Mutating a nanobody against a Bacillus regulatory protein

A tyrosine on one of the target's helices offers a binder both an aromatic face and a hydroxyl, near a loop rich in arginine and lysine. The target is a Bacillus regulatory protein, possibly a single domain of it. Every structure here is modelled and every binding verdict is a prediction drawn from those models, not a measurement.

Target: MPKQRPQEMDQLTDPAYYIVLTLLEPKHGYSIMQEIEDMTDDSFTIGPATLYTLLKKLLQEEIIELVNNDNPRRKVYQTTRSGQELLKKEIHRRKWMAEHGERAFQQLKGD

Starting nanobody: EVQLVESGGGLVQAGGSLRLSCVASGITLGVFKLAWYRQPPGNERDWVATIEEGTTDYADSVKGRFTVSRDNAKNTLYLQMNSLEPEDTATYYCWDDFYDIWGQGTLVTVSS

Co-folded model of the target and the binder:
């Protein structure tokens, strides 16, 4: 019987994935939202309230952290080293899922 | 357009009270981190108070005299200022952390 404490975030949802990805460079809250829209060509958007909730969760799980900046009251976020490792695993997982899908459609074309 | 508009400033005698308001338009304030700052004449802008969700924090110089609060139904941030002193004379600004926007300010003058 496994006695491992469950990780609350051992995979990244699509919103969390893009947040962690954009925060490889330090960013302020509103600019995270703008960068996700820019990098996905508006195909993926996240509302301010949802972003704020996810930022709190990612902070609690130490996937991201607050970093110092020239305005000490302003929140600036950055992905931690542990968050980078999770992101790398998530990228691999998504590539593998894409490969499975491509193979399935190649088999369909054999007709 | 996203804007913050402060009001409620004016001339008040030392020991008096004022309530400042900051009304947001174009956004909903929600539970984001909000703050009051003040700029005394000829000086830099100083932090006064912060509210985030239900947690408040204050500069030492205003603790026990000032209370920050919000009314989400009115999309408004408040600063209740009691026991005012001449050193509280300043232009007061509200600030929204998430959007990184400032209001235009409201002048408070405390006479001795």
């Amino acid at each position: 019987m496994p006695k491992q404490r469950p990780q609350e975030m051992d995979q990244l949802t699509d919103p969390a994935y893009y947040i962690v990805l954009t925060l490889l460079e330090p960013k302020h809250g509103y600019s995270i939202m703008q960068e996700i829209e820019d990098m996905t060509d508006d195909s993926f958007t996240i509302g301010p309230a949802t972003l704020y909730t996810l930022l709190k969760k990612l902070l609690q799980e130490e996937i991201i952290e607050l970093v110092n900046n020239d305005n000490p009251r302003r929140k600036v976020y950055q992905t931690t080293r542990s968050g980078q490792e999770l992101l790398k695993k998530e990228i691999h997982r998504r590539k593998w899922m894409a490969e499975h899908g491509e193979r399935a459609f190649q088999q369909l074309k054999g007709d | 357009e996203v804007q913050l508009v402060e009001s409620g400033g004016g001339l008040v005698q030392a020991g008096g009270s004022l309530r400042l308001s900051c009304v947001a338009s174009g956004i909903t304030l929600g539970v984001f981190k909000l703050a009051w700052y003040r700029q005394p004449p000829g000086n830099e802008r100083d932090w006064v108070a912060t509210i985030e969700e239900g947690t408040t924090d204050y500069a030492d110089s205003v603790k026990g005299r000032f209370t920050v609060s919000r009314d989400n139904a009115k999309n408004t941030l408040y600063l209740q200022m009691n026991s005012l002193e001449p050193e509280d004379t300043a232009t007061y600004y509200c600030w929204d952390d998430f959007y990184d926007i400032w209001g235009q300010g409201t002048l408070v003058t405390v006479s001795s």

Numbering runs sequentially along each chain, not by an antibody scheme. Mutations are always in the nanobody, and each mutant is compared with the working design, the best so far.

In CDR3, Y99 rests on target Y30, while D100 touches target H28 and forms a salt bridge with R74. Would Y99V with D100E make a stronger or a weaker candidate?

Result: Much weaker, the model suggests, with no reliable pose. Losing the ring or lengthening the acid could be responsible.

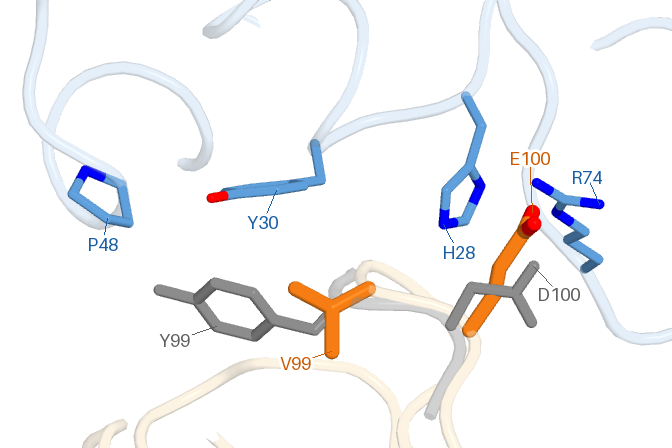
Y99V and D100E overlaid on the earlier pose near target H28, Y30 and R74, with old side chains gray, new ones orange and target residues blue. Here and below, any dashes link polar atoms that lie close in one sampled model; a bond that most other predictions lack is treated as absent in the text.

D97 hydrogen-bonds to target H28 and the K75 backbone, and D100 pairs with target R74. Would D97Y with D100P be preferred?

Result: No, the working design is predicted to bind far better. The mutant finds no dependable placement, perhaps because two acids facing a basic loop are gone.

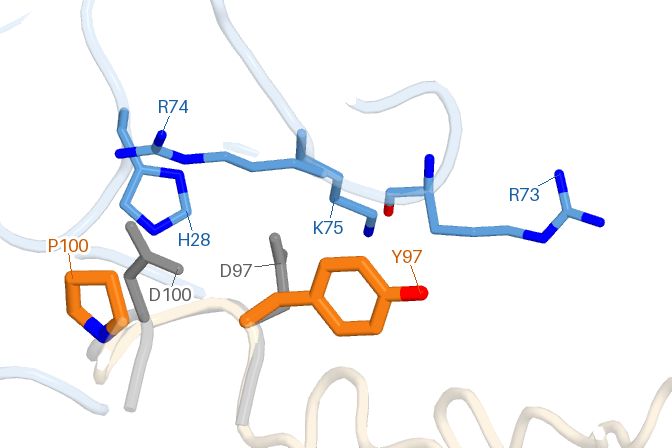
D97Y and D100P overlaid on the earlier pose near target H28, R74 and K75.

In CDR2, E52 hydrogen-bonds to target Y52 and pairs with K75; Y99 meets target Y30. True or false: E52D with Y99F binds less tightly.

Result: True, by a wide predicted margin, and the pose is uncertain. The shorter acid may fall short of its partners, or the lost hydroxyl may matter.

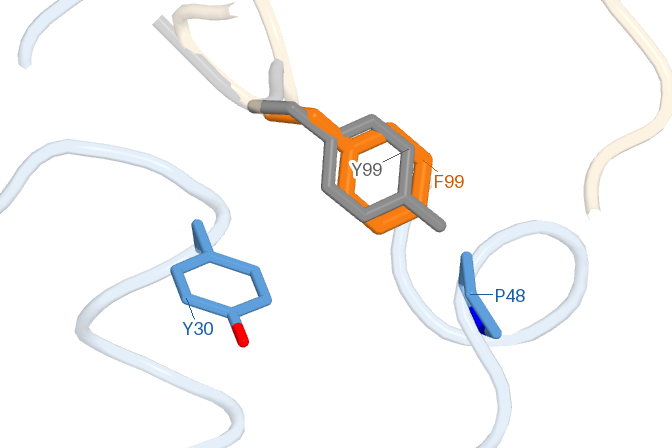
Y99F beside target Y30 and P48.

F98 nestles among target G29, Y30, P48 and L51, its backbone bonding to H28 and Y30. Is F98Y a stronger or a weaker candidate?

Result: Far weaker in prediction, with no settled pose. This largely nonpolar pocket probably accommodates a hydroxyl poorly.

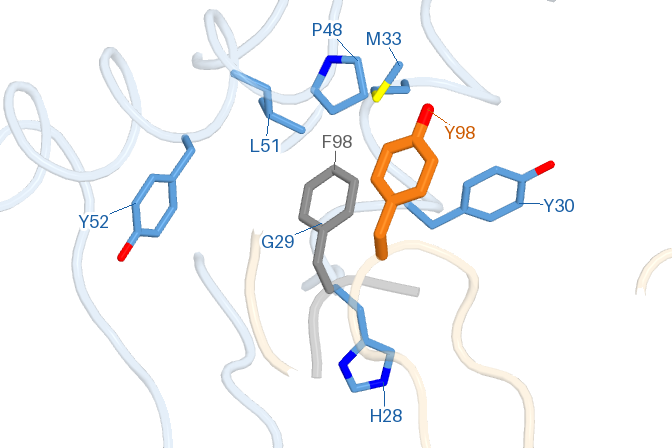
F98Y among target G29, Y30, M33, P48 and L51.

D100 lies against target H28 and R74. Would D100Q alone be preferred?

Result: No, computed binding is much poorer and the placement unreliable. Neutral glutamine cannot keep the salt bridge, and its extra length may also hurt.

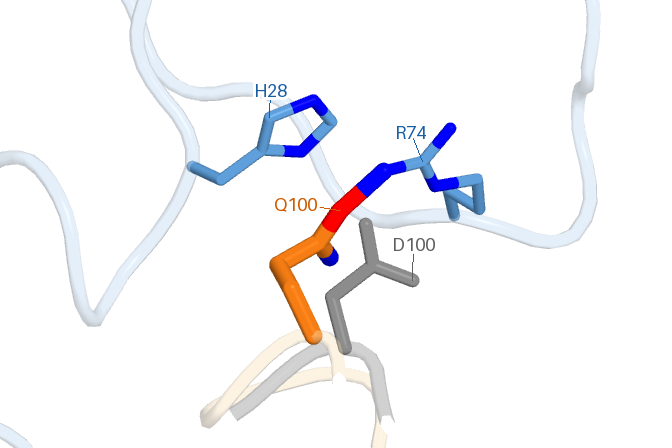
D100Q beside target H28 and R74.

In CDR1, V31 leans on target Y52. True or false: V31P binds less tightly.

Result: False; it is predicted to bind more tightly and becomes the working design. P31 keeps the contact and adds a backbone hydrogen bond to target Y52, which nanobody E53 now also touches and bonds to. Proline may hold the loop in a helpful shape.

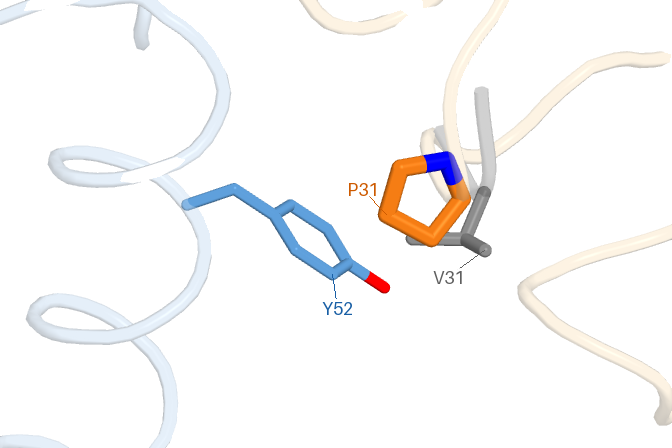
V31P beside target Y52.

P31 engages target Y52, and F32 touches target P48, A49 and Y52. Does P31I with F32P make a stronger or a weaker candidate?

Result: Much weaker, by prediction, with no trustworthy pose. Moving the proline along removes an aromatic ring and may distort CDR1.

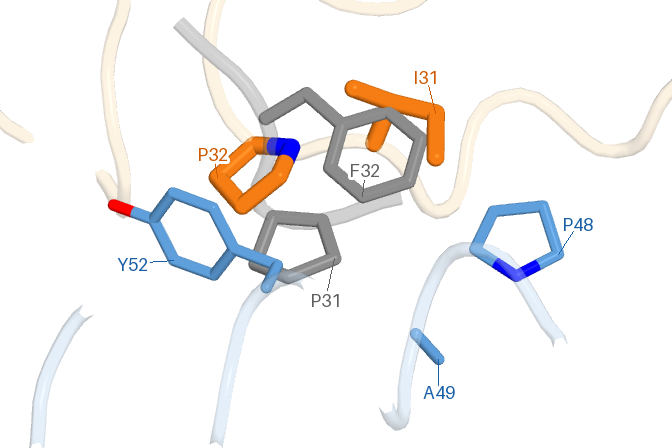
P31I and F32P near target P48, A49 and Y52.

K33 hydrogen-bonds to the backbone of target R73; E53 bonds to target Y52 and pairs with K56. Would K33Q with E53D be preferred?

Result: Yes, it is expected to bind better, and both mutations carry forward. Q33 keeps the backbone bond and touches target K75, D53 retains only contact with target Y52, and F32 reaches target L51 and L55. Removing a positive charge beside the basic loop may help, though neither mutation is tested alone.

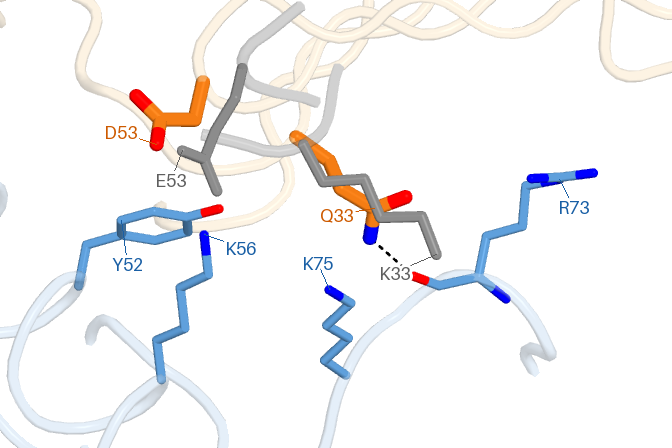
K33Q and E53D near target Y52, K56, R73 and K75.

P31 now touches target A49 and Y52, and F32 touches target L51, Y52 and L55. True or false: P31D with F32Y binds less tightly.

Result: False; modelled binding improves, and this becomes the working design. Both new residues touch only target Y52, while D53 leaves it for a salt bridge with K56. That bridge and the added negative charge may outweigh the lost packing.

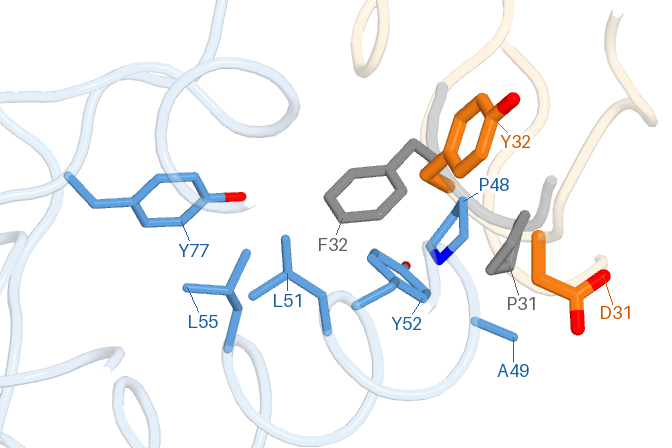
P31D and F32Y near target A49, L51, Y52 and L55.

E52 links target Y52 and K75, and D97 bonds to target H28 and K75. Is E52Y with D97L a stronger or a weaker candidate?

Result: Far weaker, the model indicates, and no clear pose emerges. Both acids that engage target K75 disappear, a plausible cause.

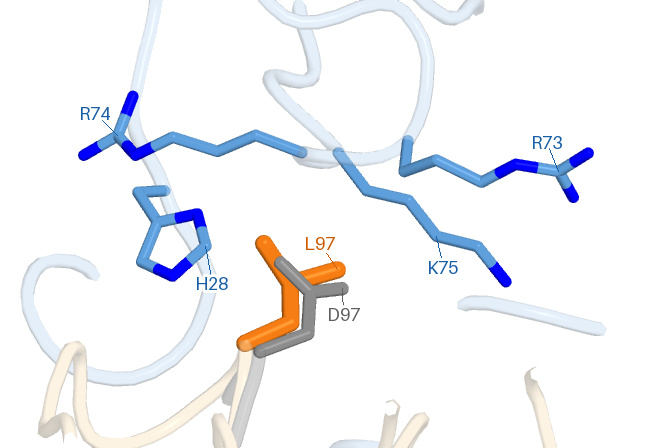
D97L overlaid on the earlier pose near target H28, R74 and K75.

Y32 touches target Y52, and D100 pairs with target R74. Would Y32F with D100F be preferred?

Result: No, the working design is predicted to bind much better. F32 touches target P48 and Y52, and F100 still meets H28 and R74, but the salt bridge and D97's bond to H28 vanish. As with D100Q, the lost charge is a likely culprit.

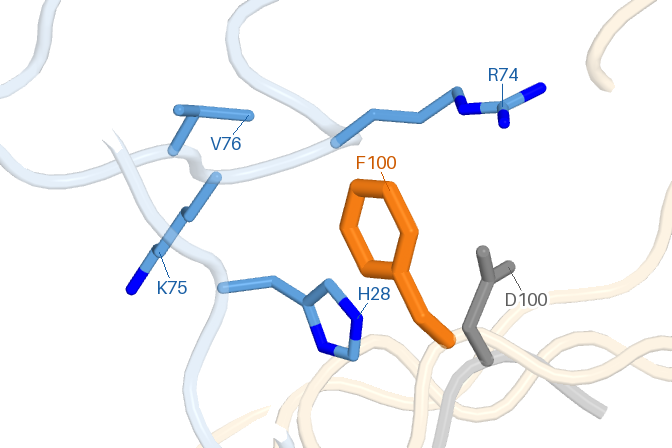
D100F near target H28, R74 and K75.

Y32 lies against target Y52, while D97 ties target H28 to K75. True or false: Y32N with D97W binds less tightly.

Result: True; predicted binding falls sharply and the pose is unresolved. Tryptophan may crowd the aspartate's polar niche, and asparagine offers no ring.

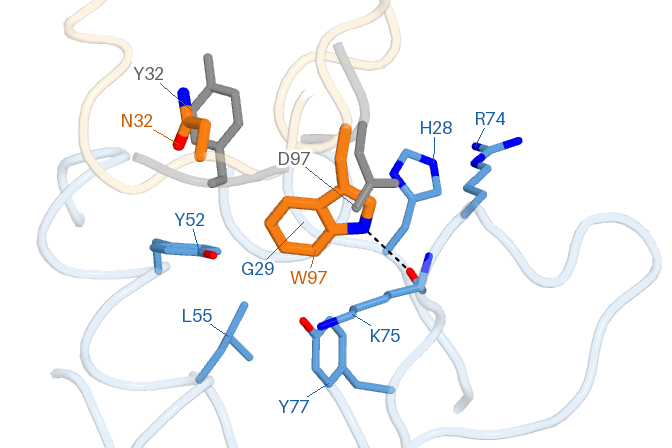
Y32N and D97W near target H28, Y52 and K75.

Y32 contacts target Y52, and D53 pairs with target K56. Does Y32A with D53P make a stronger or a weaker candidate?

Result: Much weaker, as computed. A32 still reaches target Y52, but P53 makes no lasting contact and nanobody E52 stops packing against that tyrosine. The smaller side chain and lost salt bridge could both contribute.

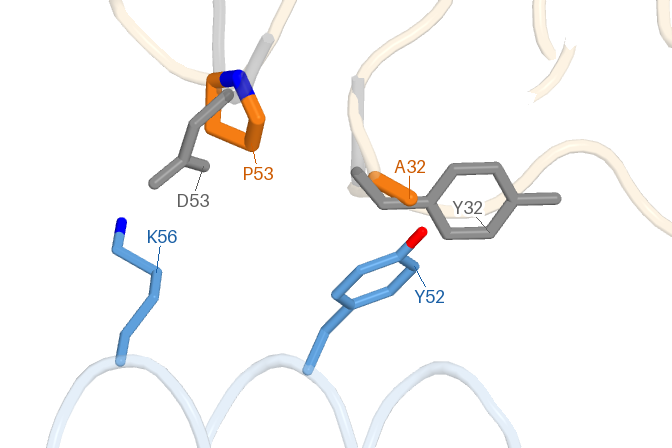
Y32A and D53P near target Y52 and K56.

Y99 sits against target Y30. Would Y99M be preferred?

Result: No, it is expected to bind far worse. M99 still touches target Y30, but F98 loses its packing there and D100 its packing against R74, despite gains around target Y52. The tyrosine may brace its CDR3 neighbours better than a flexible chain can.

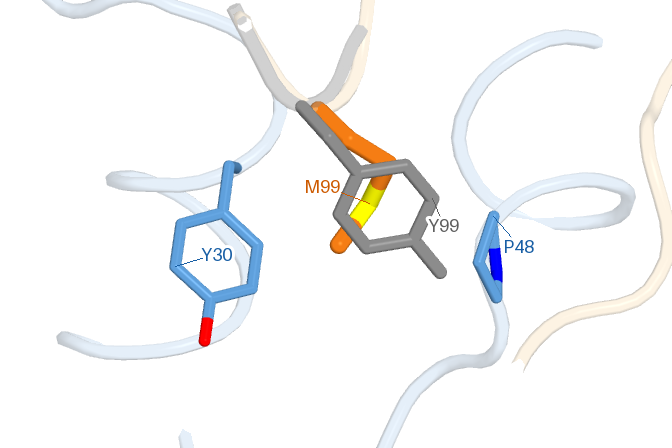
Y99M beside target Y30 and P48.

E52 pairs with target K75, and F98 fills its pocket, which now includes target M33. True or false: E52K with F98R binds less tightly.

Result: True, and greatly so in the model, which yields no credible pose. Lysine probably repels target K75, and arginine would bring charge into nonpolar surroundings.

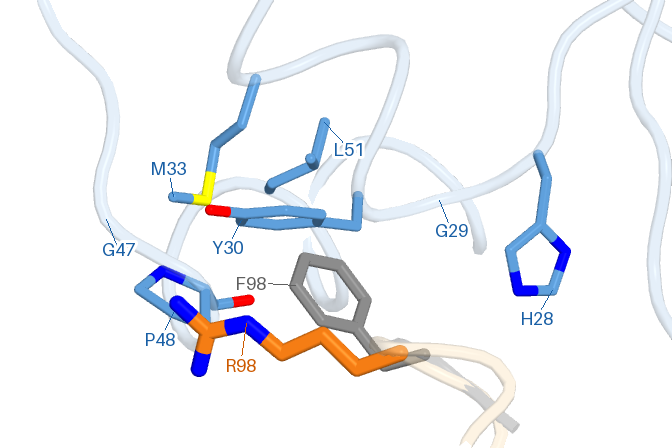
F98R overlaid on the earlier pose near target Y30, M33, P48 and L51.

In CDR2, T50 and D57 only graze target R73. Is T50S with D57Y a stronger or a weaker candidate?

Result: Neither; predicted binding is about equal, so the working design stays. S50 still brushes target R73, Y57 has no persistent contact, and D53 gains a bond to target Y52. Both mutated positions appear peripheral.

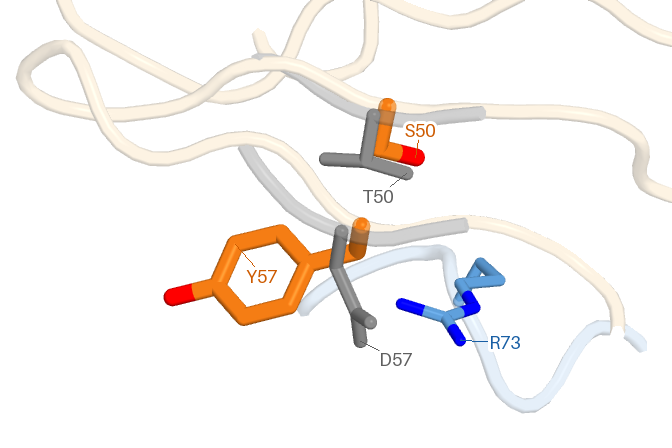
T50S and D57Y near target R73.

D31 touches target Y52, while L34 has no regular target contact. Would D31V with L34V be preferred?

Result: No, computed binding is much worse. V31 shifts to target P48 and A49, V34 stays clear, and nanobody E52 loses its packing against target Y52, though D53 gains contact there. Lost charge or altered packing within the nanobody may be responsible.

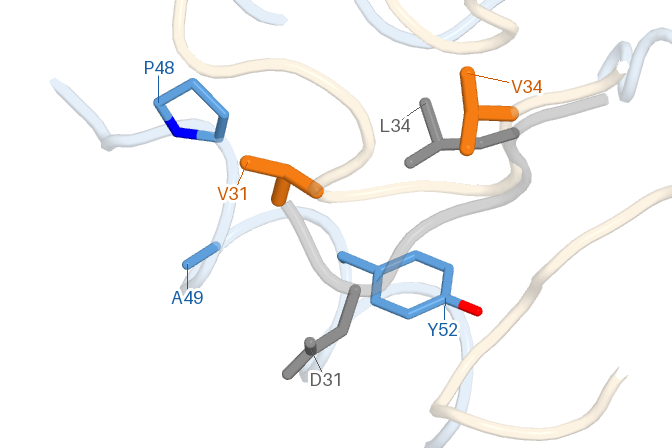
D31V and L34V with target P48, A49 and Y52.

F98 occupies its pocket and Y99 adjoins target Y30. True or false: F98Y with Y99F binds less tightly.

Result: True, by a large predicted margin. F99 still meets target Y30, and Y98 keeps most contacts but loses target M33 and the backbone bond to H28. This fits the earlier suggestion that the pocket disfavors a hydroxyl.

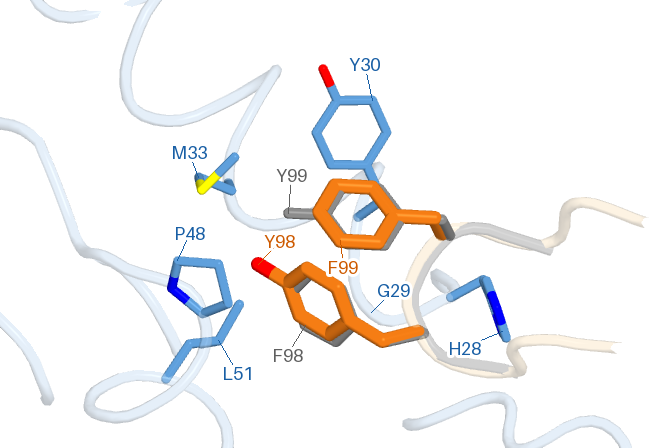
F98Y and Y99F near target H28, Y30, M33 and L51.

E52 bridges target Y52 and K75, and Y99 rests on target Y30. Does E52M with Y99F make a stronger or a weaker candidate?

Result: Far weaker in prediction, without a dependable pose. Methionine cannot form the salt bridge, though Y99F, never tested alone, may share the blame.

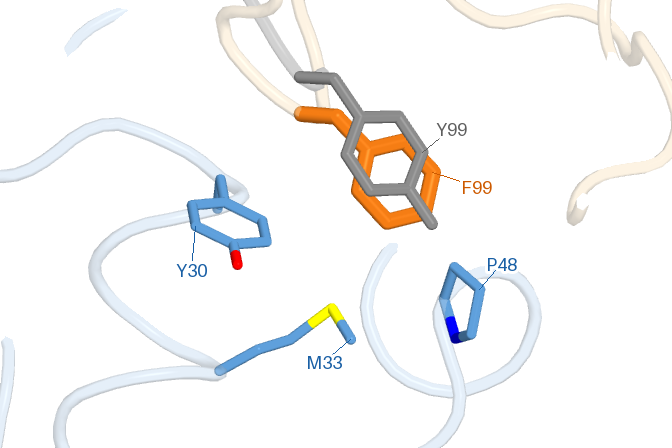
Y99F near target Y30, M33 and P48.

The best design carries V31D, F32Y, K33Q and E53D. It is predicted to bind far better than the starting nanobody, with a confidently modelled interface.

Final nanobody: EVQLVESGGGLVQAGGSLRLSCVASGITLGDYQLAWYRQPPGNERDWVATIEDGTTDYADSVKGRFTVSRDNAKNTLYLQMNSLEPEDTATYYCWDDFYDIWGQGTLVTVSS

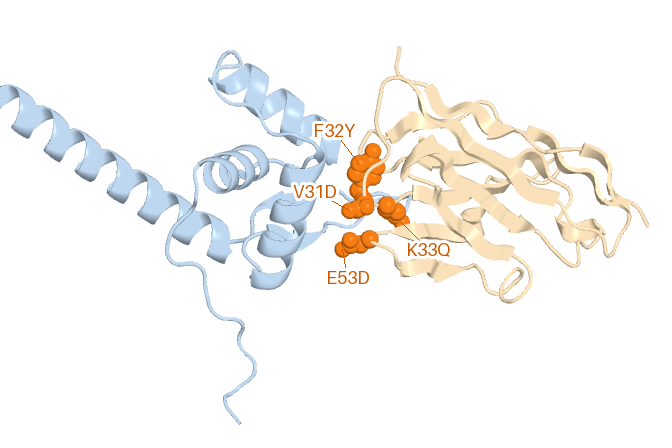
The final complex, target pale blue and nanobody pale orange, with side chains that differ from the start as orange spheres.

What does this target want from a binder? The predictions favor keeping CDR3 intact: F98 in the pocket of target G29, Y30, M33, P48 and L51, Y99 against target Y30, D97 bonding to target H28 and K75, and D100 paired with target R74. Nanobody W47 and W95 lie against the target's arginines, though neither is varied.

They also favor acids at nanobody positions 52 and 53, facing target K75 and K56, with D31 and Y32 against target Y52 and neutral Q33 bonding to the R73 backbone. Much of that evidence comes from paired mutations, so individual credit is uncertain. They disfavor a hydroxyl or charge at position 98, a flexible chain in place of Y99, and the loss of acids facing the basic loop.